An arginine projects from a strand of small ribosomal subunit protein uS5c, from Ochrophyta, amid lysines and hydrophobic side chains. This protein is the target of a 65-residue minibinder. All structures and binding effects here are computed, not measured.

Target: MVQEKNTNRNNNRANTNWVRKVVKVRRITKVVKGGKKLRFGALVIIGNEKGLVGVGVGKADDVVEAVKKAANDGRRNLIMVPLTKTFSIPHVSTGQFGASNVLLKPASAGSGVIAGGSVRTLLEAAGVQNIMAKQLGSNNLLNNARATVCALQALKTLK

Starting binder: DDDDEFGDGDDNDLTIDELLPRLGAKSPRRYRVIRRLFEQGNTEAVWQVFWEMLDRLEERRRRRR

Predicted structure:
Amino acid sequence: MVQEKNTNRNNNRANTNWVRKVVKVRRITKVVKGGKKLRFGALVIIGNEKGLVGVGVGKADDVVEAVKKAANDGRRNLIMVPLTKTFSIPHVSTGQFGASNVLLKPASAGSGVIAGGSVRTLLEAAGVQNIMAKQLGSNNLLNNARATVCALQALKTLK
Amino acid sequence: DDDDEFGDGDDNDLTIDELLPRLGAKSPRRYRVIRRLFEQGNTEAVWQVFWEMLDRLEERRRRRR
């Protein structure tokens, strides 16, 4: 049972600096037996700026707990972005979630992250430095983030 | 349908003024710092202070009660 816990003291990413961005916190009113219950929802984006990124949602009776839950949810849903040598993506990709549609295009070194809203936050947290993104549908922050994840997951590793 | 409403702002969005008391409820000194950062327009720094607070609380809970 006691293994040499694979204690990854090898943070080969050394100053592992997990980016945790709170995109939005909202009130959620739920009607339950016995009355109304106020809850909070949080949308958080987690990433290591080295290809790992996740989108998380959390709900709780308290803002602090909602944000913690969202961060933990993001950690459970991490994806790996196949970053190119210029910290872009290997090819054009699109993603769709709900009414949100996101188009991602590679961009050359020095272009920066040309994106808005939660899409920009997610791409920056993933470590993308040169990309063009266009939101072609809804402005829903969560669905745009999820559509971006879909677009990123569709990327093929180059060989 | 209530899970999907991270769209256009409506009355359910919390502004930073609504967040400040909840972010500083456990530490009045952090409330002053957070308010000052907010007045400087640095909302990312506001959330950074919040995360640092949570990390310290989480570390204390893991060590000991």

Each trial makes replacements in the template, the best binder so far, beginning with this one. Residues belong to the binder unless marked as the target's.

Problem: In a binder loop, F6 nestles among target K24, R26, G41, A42, L43, V57 and L142. In helix 1, E18 forms a salt bridge with target R27. Is the F6A/E18F variant predicted to bind more tightly or more loosely than the template?

Solution: More loosely, and no reliable pose emerges. Alanine probably leaves the pocket underfilled, but removing the glutamate may also contribute.

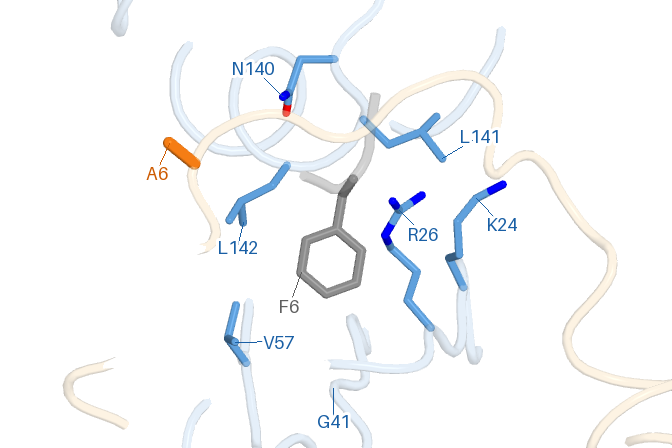
F6A laid onto the template's pose, with the old side chain gray, the new one orange and target residues, including K24, R26 and L142, blue. In every panel, a dashed line is a polar contact in that particular model; the description keeps to bonds found in a majority of the models.

Problem: Loop residue D3 grazes target K59 and L142, and D13 pairs with target K24 and R26. In helix 3, W47 and F50 cover target valines. State how D3E/D13V/W47L/F50L alters the modelled interaction.

Solution: It is diminished, and the pose is uncertain. Leucines may cover the valines less fully than aromatic rings, though no replacement is tested alone.

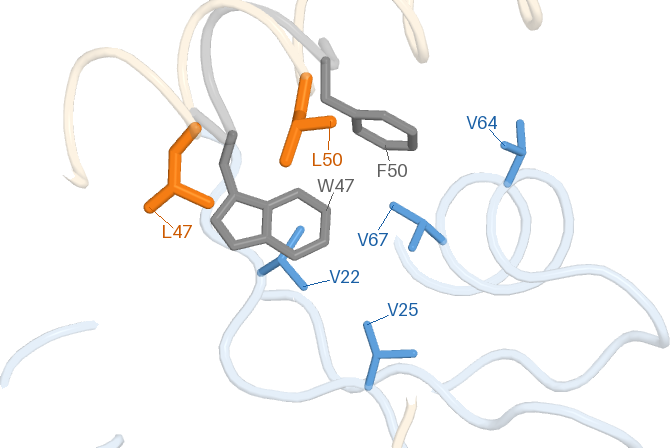
W47L and F50L laid onto the template's pose, beside target V22, V25, V64 and V67.

Problem: F6 occupies its pocket and E18 pairs with target R27, while G7 and E58 brush target N140 and K68, respectively. Is predicted binding worse after F6H/G7A/E18Q/E58R?

Solution: Yes, and the binder cannot be placed confidently. Smaller, more polar histidine may suit the pocket poorly, but the other replacements could share responsibility.

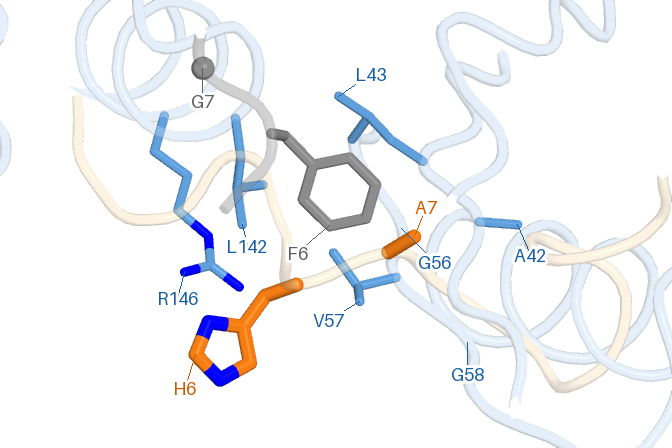
F6H and G7A laid onto the template's pose, near target A42, L43, V57 and L142.

Problem: In the loops, G7 skims target N140, D11 skims target R27, and K26 has no steady partner. L54, in helix 3, rests on target K68. Do predictions make G7S/D11P/K26Y/L54M worth synthesizing for tighter binding?

Solution: Yes, probably, and it becomes the template. M54 spans target V64 and K68, and D3 gains a backbone hydrogen bond to target N140, though W47 leaves target V25. Flexible methionine may fit the target helix better, but its share is unknown.

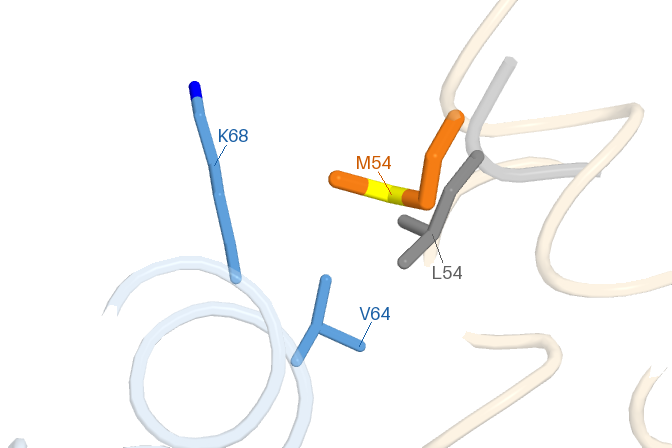
L54M beside target V64 and K68.

Problem: In the N-terminal loop, D3 hydrogen-bonds to target N140, E5 contacts target R26 and K59, and D13 pairs with target K24. Give a verdict on D3E/E5N/D13I: tighter, looser or the same predicted binding?

Solution: Tighter, so these replacements are kept. E3 lies against target I28 and takes over the salt bridge to target K59. N5 retains a backbone hydrogen bond to target R26, and I13 rests on target K24. D2 and D4 gain contacts, while D10 and E44 lose salt bridges. The loop's charges may now be better placed.

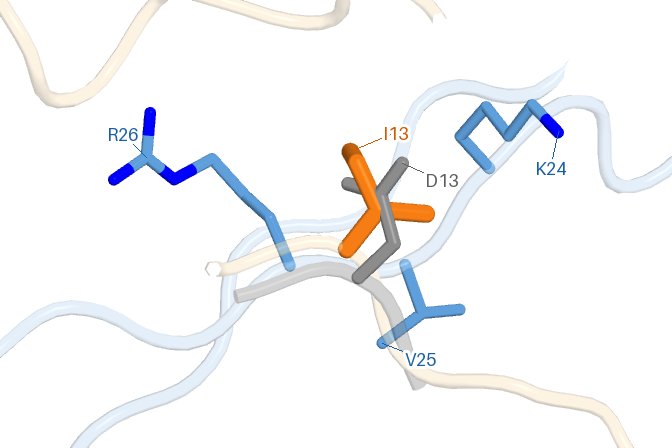
D13I beside target K24, V25 and R26.

Problem: E3 contacts target I28 and K59, S7 hydrogen-bonds to target N139, and L37, in helix 2, has no steady partner. Does E3P/S7Y/L37Y leave computed affinity intact?

Solution: Yes, roughly, and the template stays. P3 rests on target I28 and K59, and Y7 on target N139 and N140. New packing may offset the lost polar bonds.

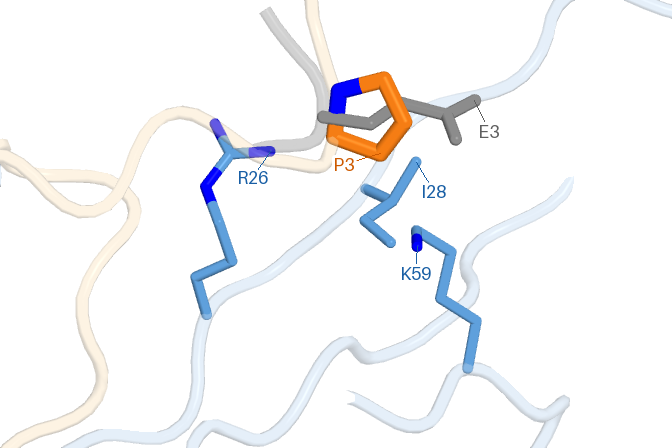
E3P beside target R26, I28 and K59.

Problem: Loop residue I13 leans on target K24. Is the I13V variant modelled as a tighter or a looser binder?

Solution: Looser. Valine touches the same residue but, being a carbon smaller, may cover less of the lysine's hydrocarbon stem.

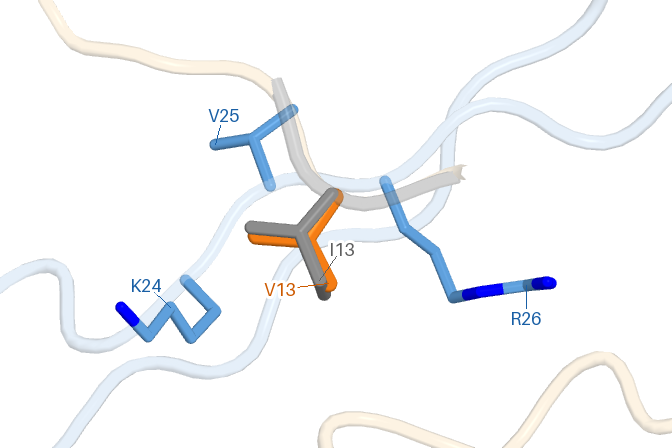
I13V beside target K24, V25 and R26.

Problem: E3 touches target I28 and forms a salt bridge with target K59. State how E3L alters the predicted interaction.

Solution: It is diminished. Leucine reaches target I28, G41, V57 and K59, but the salt bridge disappears, as do D4's bridge to target K59 and S7's bond to target N139. Here, broader packing apparently fails to repay the loop's polar losses.

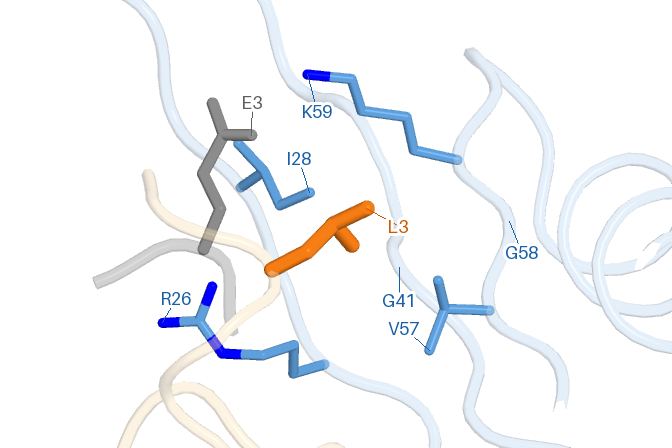
E3L among target I28, G41, V57 and K59.

Problem: S7 hydrogen-bonds to target N139, loop residue N12 pairs backbone to backbone with target R27, and R61, in helix 3, lies near like-charged target K68. Is modelled binding worse after S7T/N12Y/R61H?

Solution: Yes, far worse. T7 makes only glancing contacts, Y12 moves onto target V25, and H61 has no steady partner. Positions 12 and 14 lose their backbone bonds to target R27 and V25, suggesting that disrupted strand pairing is costly.

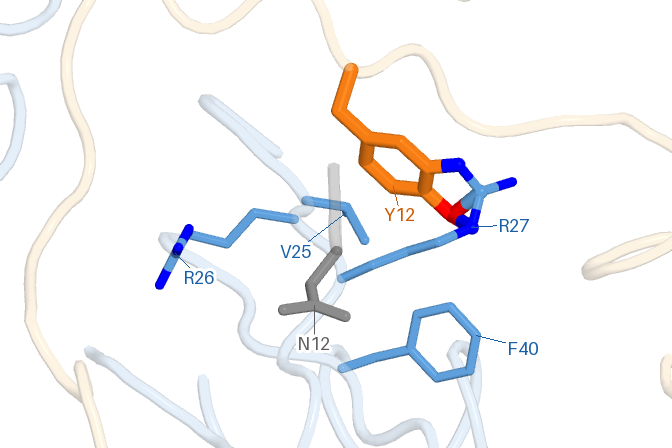
N12Y near target V25, R27 and F40, with the old binder laid onto the new pose.

Problem: L23, in helix 1, grazes target V63 and V64, while M53, in helix 3, makes no lasting target contact. Is L23V/M53F worth synthesizing for tighter binding?

Solution: No, it is expected to bind worse. Neither new residue steadily touches the target, so the contacts explain little. Packing within the binder may be disturbed.

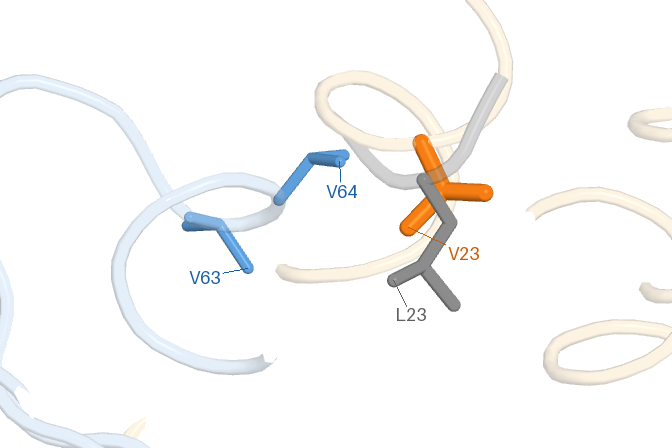
L23V near target V63 and V64.

Problem: R61 holds a positive charge near target K68. What is the computed verdict on R61E: tighter, looser or the same?

Solution: About the same, and the template stays. E61 only brushes the lysine, suggesting that charge matters little at this peripheral position.

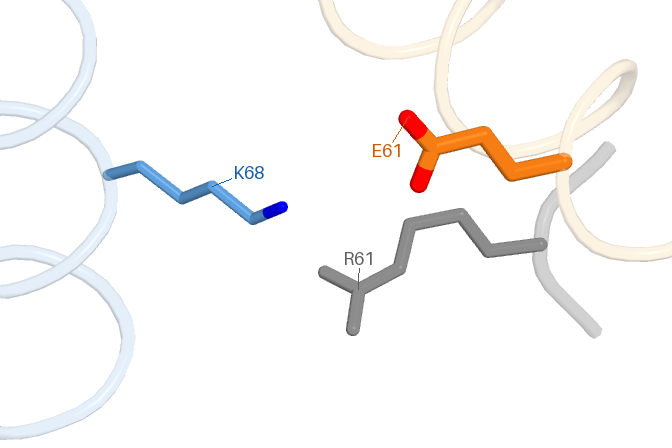
R61E near target K68.

Problem: M53 has no steady target partner. Does M53I leave predicted affinity intact?

Solution: No, it drops. I53 also lacks a partner, and N12's new contact with target R26 does not explain the loss. Flexible methionine may fit here more easily than branched isoleucine or rigid phenylalanine.

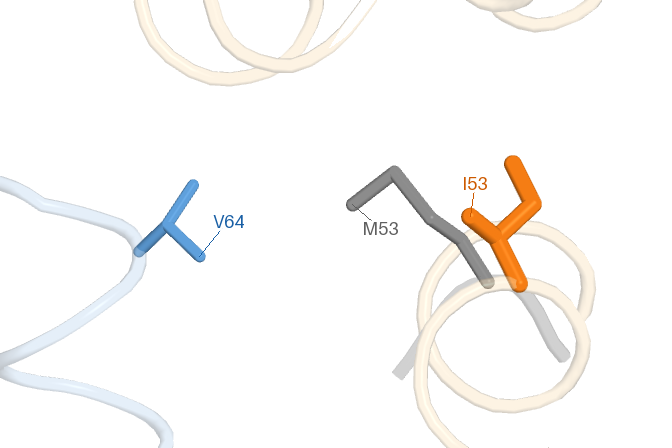
M53I near target V64.

Problem: R30, in helix 2, makes no lasting target contact. Is R30Y predicted to give a tighter or a looser binder?

Solution: Tighter, and it becomes the template. Y30 has no steady partner either, but F6 gains a backbone hydrogen bond to target N140, Y26 meets target D62, and M53 meets target V64 as F50 leaves it. The effect seems indirect, perhaps through how the helices settle.

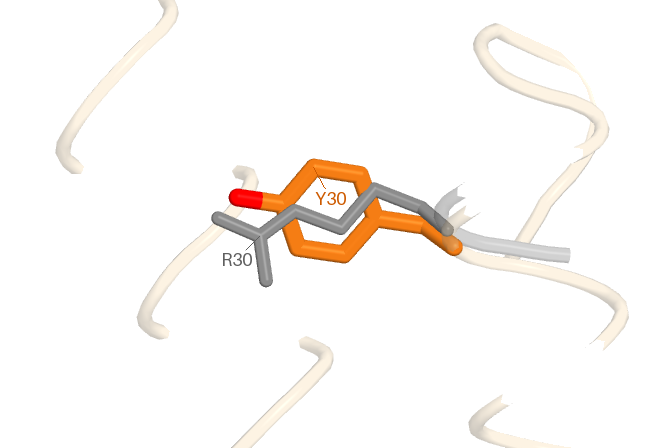
R30Y, with no target residue close enough to draw.

Problem: N5 skims target R26 and N140, and F6 fills its pocket. W51, in helix 3, covers target R20, V22 and V67 and hydrogen-bonds to that arginine's backbone. State how N5Q/F6W/W51R alters the computed interaction.

Solution: It is greatly diminished, with no dependable pose. Tryptophan may overfill the pocket, and R51 would bring positive charge near target R20. These effects cannot be separated.

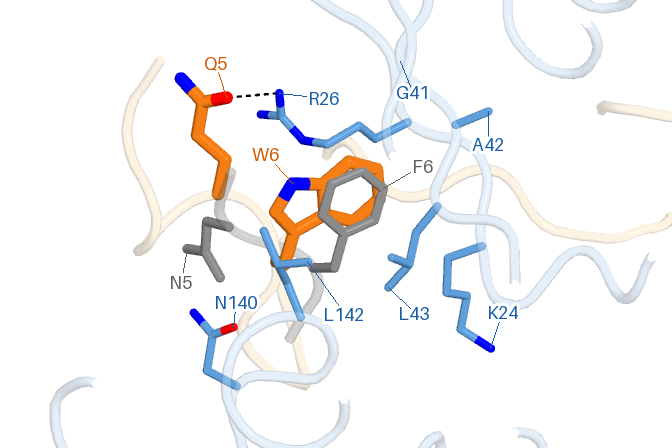
F6W and N5Q near target K24, R26, N140 and L142.

Problem: Terminal D1 bonds to target R26 and T29, N5 brushes target R26 and N140, and F50 covers target V67. Is predicted binding worse after D1E/N5L/F50L?

Solution: Yes, far worse. L5 engages target R26 and N140, but the pose shifts, E1 and L50 lack steady partners, and E3 loses target I28 and K59. Anchoring may suffer in both the loop and helix 3.

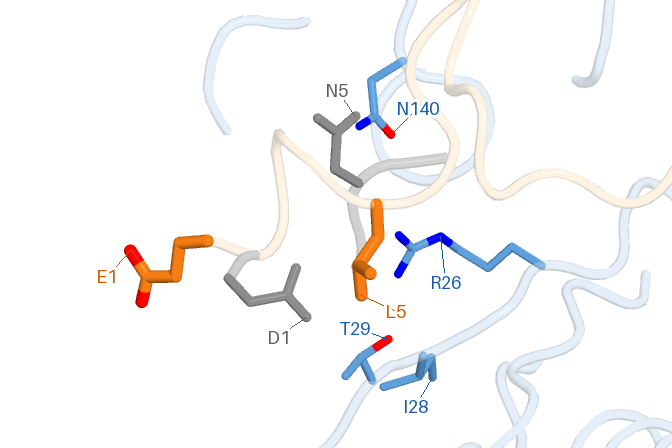
N5L and D1E near target R26, I28, T29 and N140.

Problem: S7 bonds to target N139, N12 to target R27, and Y26 to target D62 while covering target V64. W47 rests on target V22. Is S7E/N12Q/Y26K/W47Y worth synthesizing for tighter binding?

Solution: No, its predicted binding is much weaker. Q12 keeps the backbone bond, Y47 keeps its valine contact, E7 meets target N140, and K26 pairs with target D62. However, D1, D4 and D8 lose polar bonds. Those losses, with that of Y26's packing, may outweigh the new salt bridge.

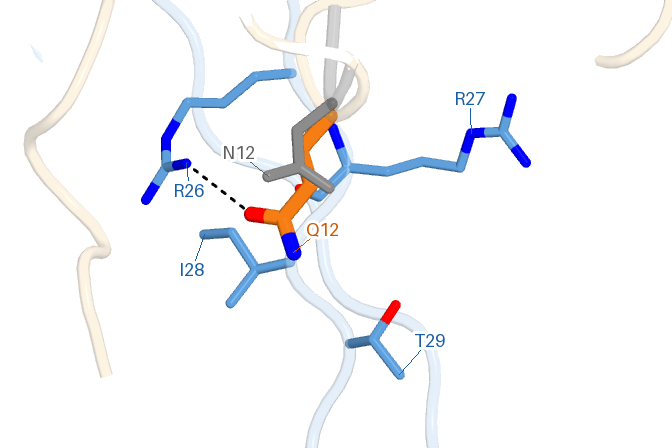
N12Q beside target R26, R27, I28 and T29.

Problem: In helix 1, I16 lacks a steady partner and L23 skims target V63 and V64. Give a verdict on I16L/L23M: tighter, looser or the same modelled binding?

Solution: Tighter, and both replacements enter the template. L16 still lacks a partner and M23 only grazes target V64, but L19 now reaches target V63 and M54 reaches target V67. Internal repacking may seat these neighbours better.

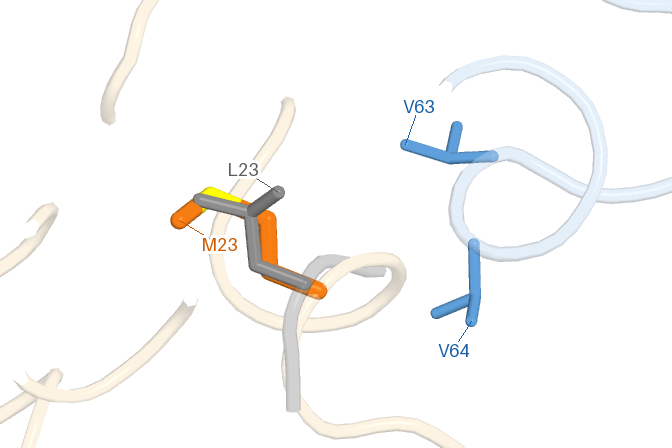
L23M near target V63 and V64.

Problem: D1 and E3 form salt bridges with target R26 and K59, respectively, and R22, in helix 1, lies across target F40 and V63. Does D1E/E3D/R22L leave computed affinity intact?

Solution: No, it drops, and the template stays. L22 keeps the same partners and D3 still touches target R26, I28 and K59, but both salt bridges vanish. Acidic side-chain length may matter, though R22L could contribute too.

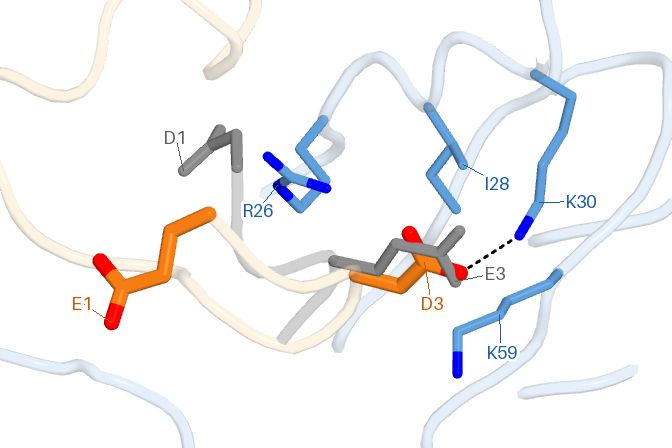
E3D and D1E near target R26, I28, K30 and K59.

The best design carries D3E, E5N, G7S, D11P, D13I, I16L, L23M, K26Y, R30Y and L54M, and is predicted to bind far better than the starting binder.

Final binder: DDEDNFSDGDPNILTLDELLPRMGAYSPRYYRVIRRLFEQGNTEAVWQVFWEMMDRLEERRRRRR

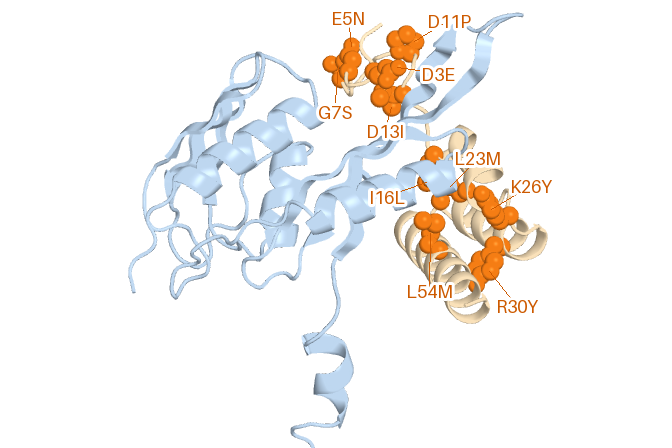
The final complex, with the target pale blue, the binder pale orange and side chains that differ from the start as orange spheres.

Along the target's basic strand, the predictions favor an acidic loop with hydrophobic anchors. D1 pairs with target R26, E3 and D4 with target K59, and D8 with target K24. F6 fills the pocket, S7 hydrogen-bonds to target N139, and I13 covers target K24, while N12 and L14 pair with the strand's backbone.

Over the target's valine-rich patch, they favor aromatic rings at 26, 47, 50 and 51, with leucine at 19 and methionine at 54. E18, D55 and E58 add salt bridges at the edges, and tyrosine at 30 appears to help indirectly.

Single replacements argue against leucine at 3, valine at 13 and isoleucine at 53. Combined replacements suggest, less certainly, that a design should avoid resizing F6, removing the aromatic rings of helix 3 or disturbing the backbone pairing.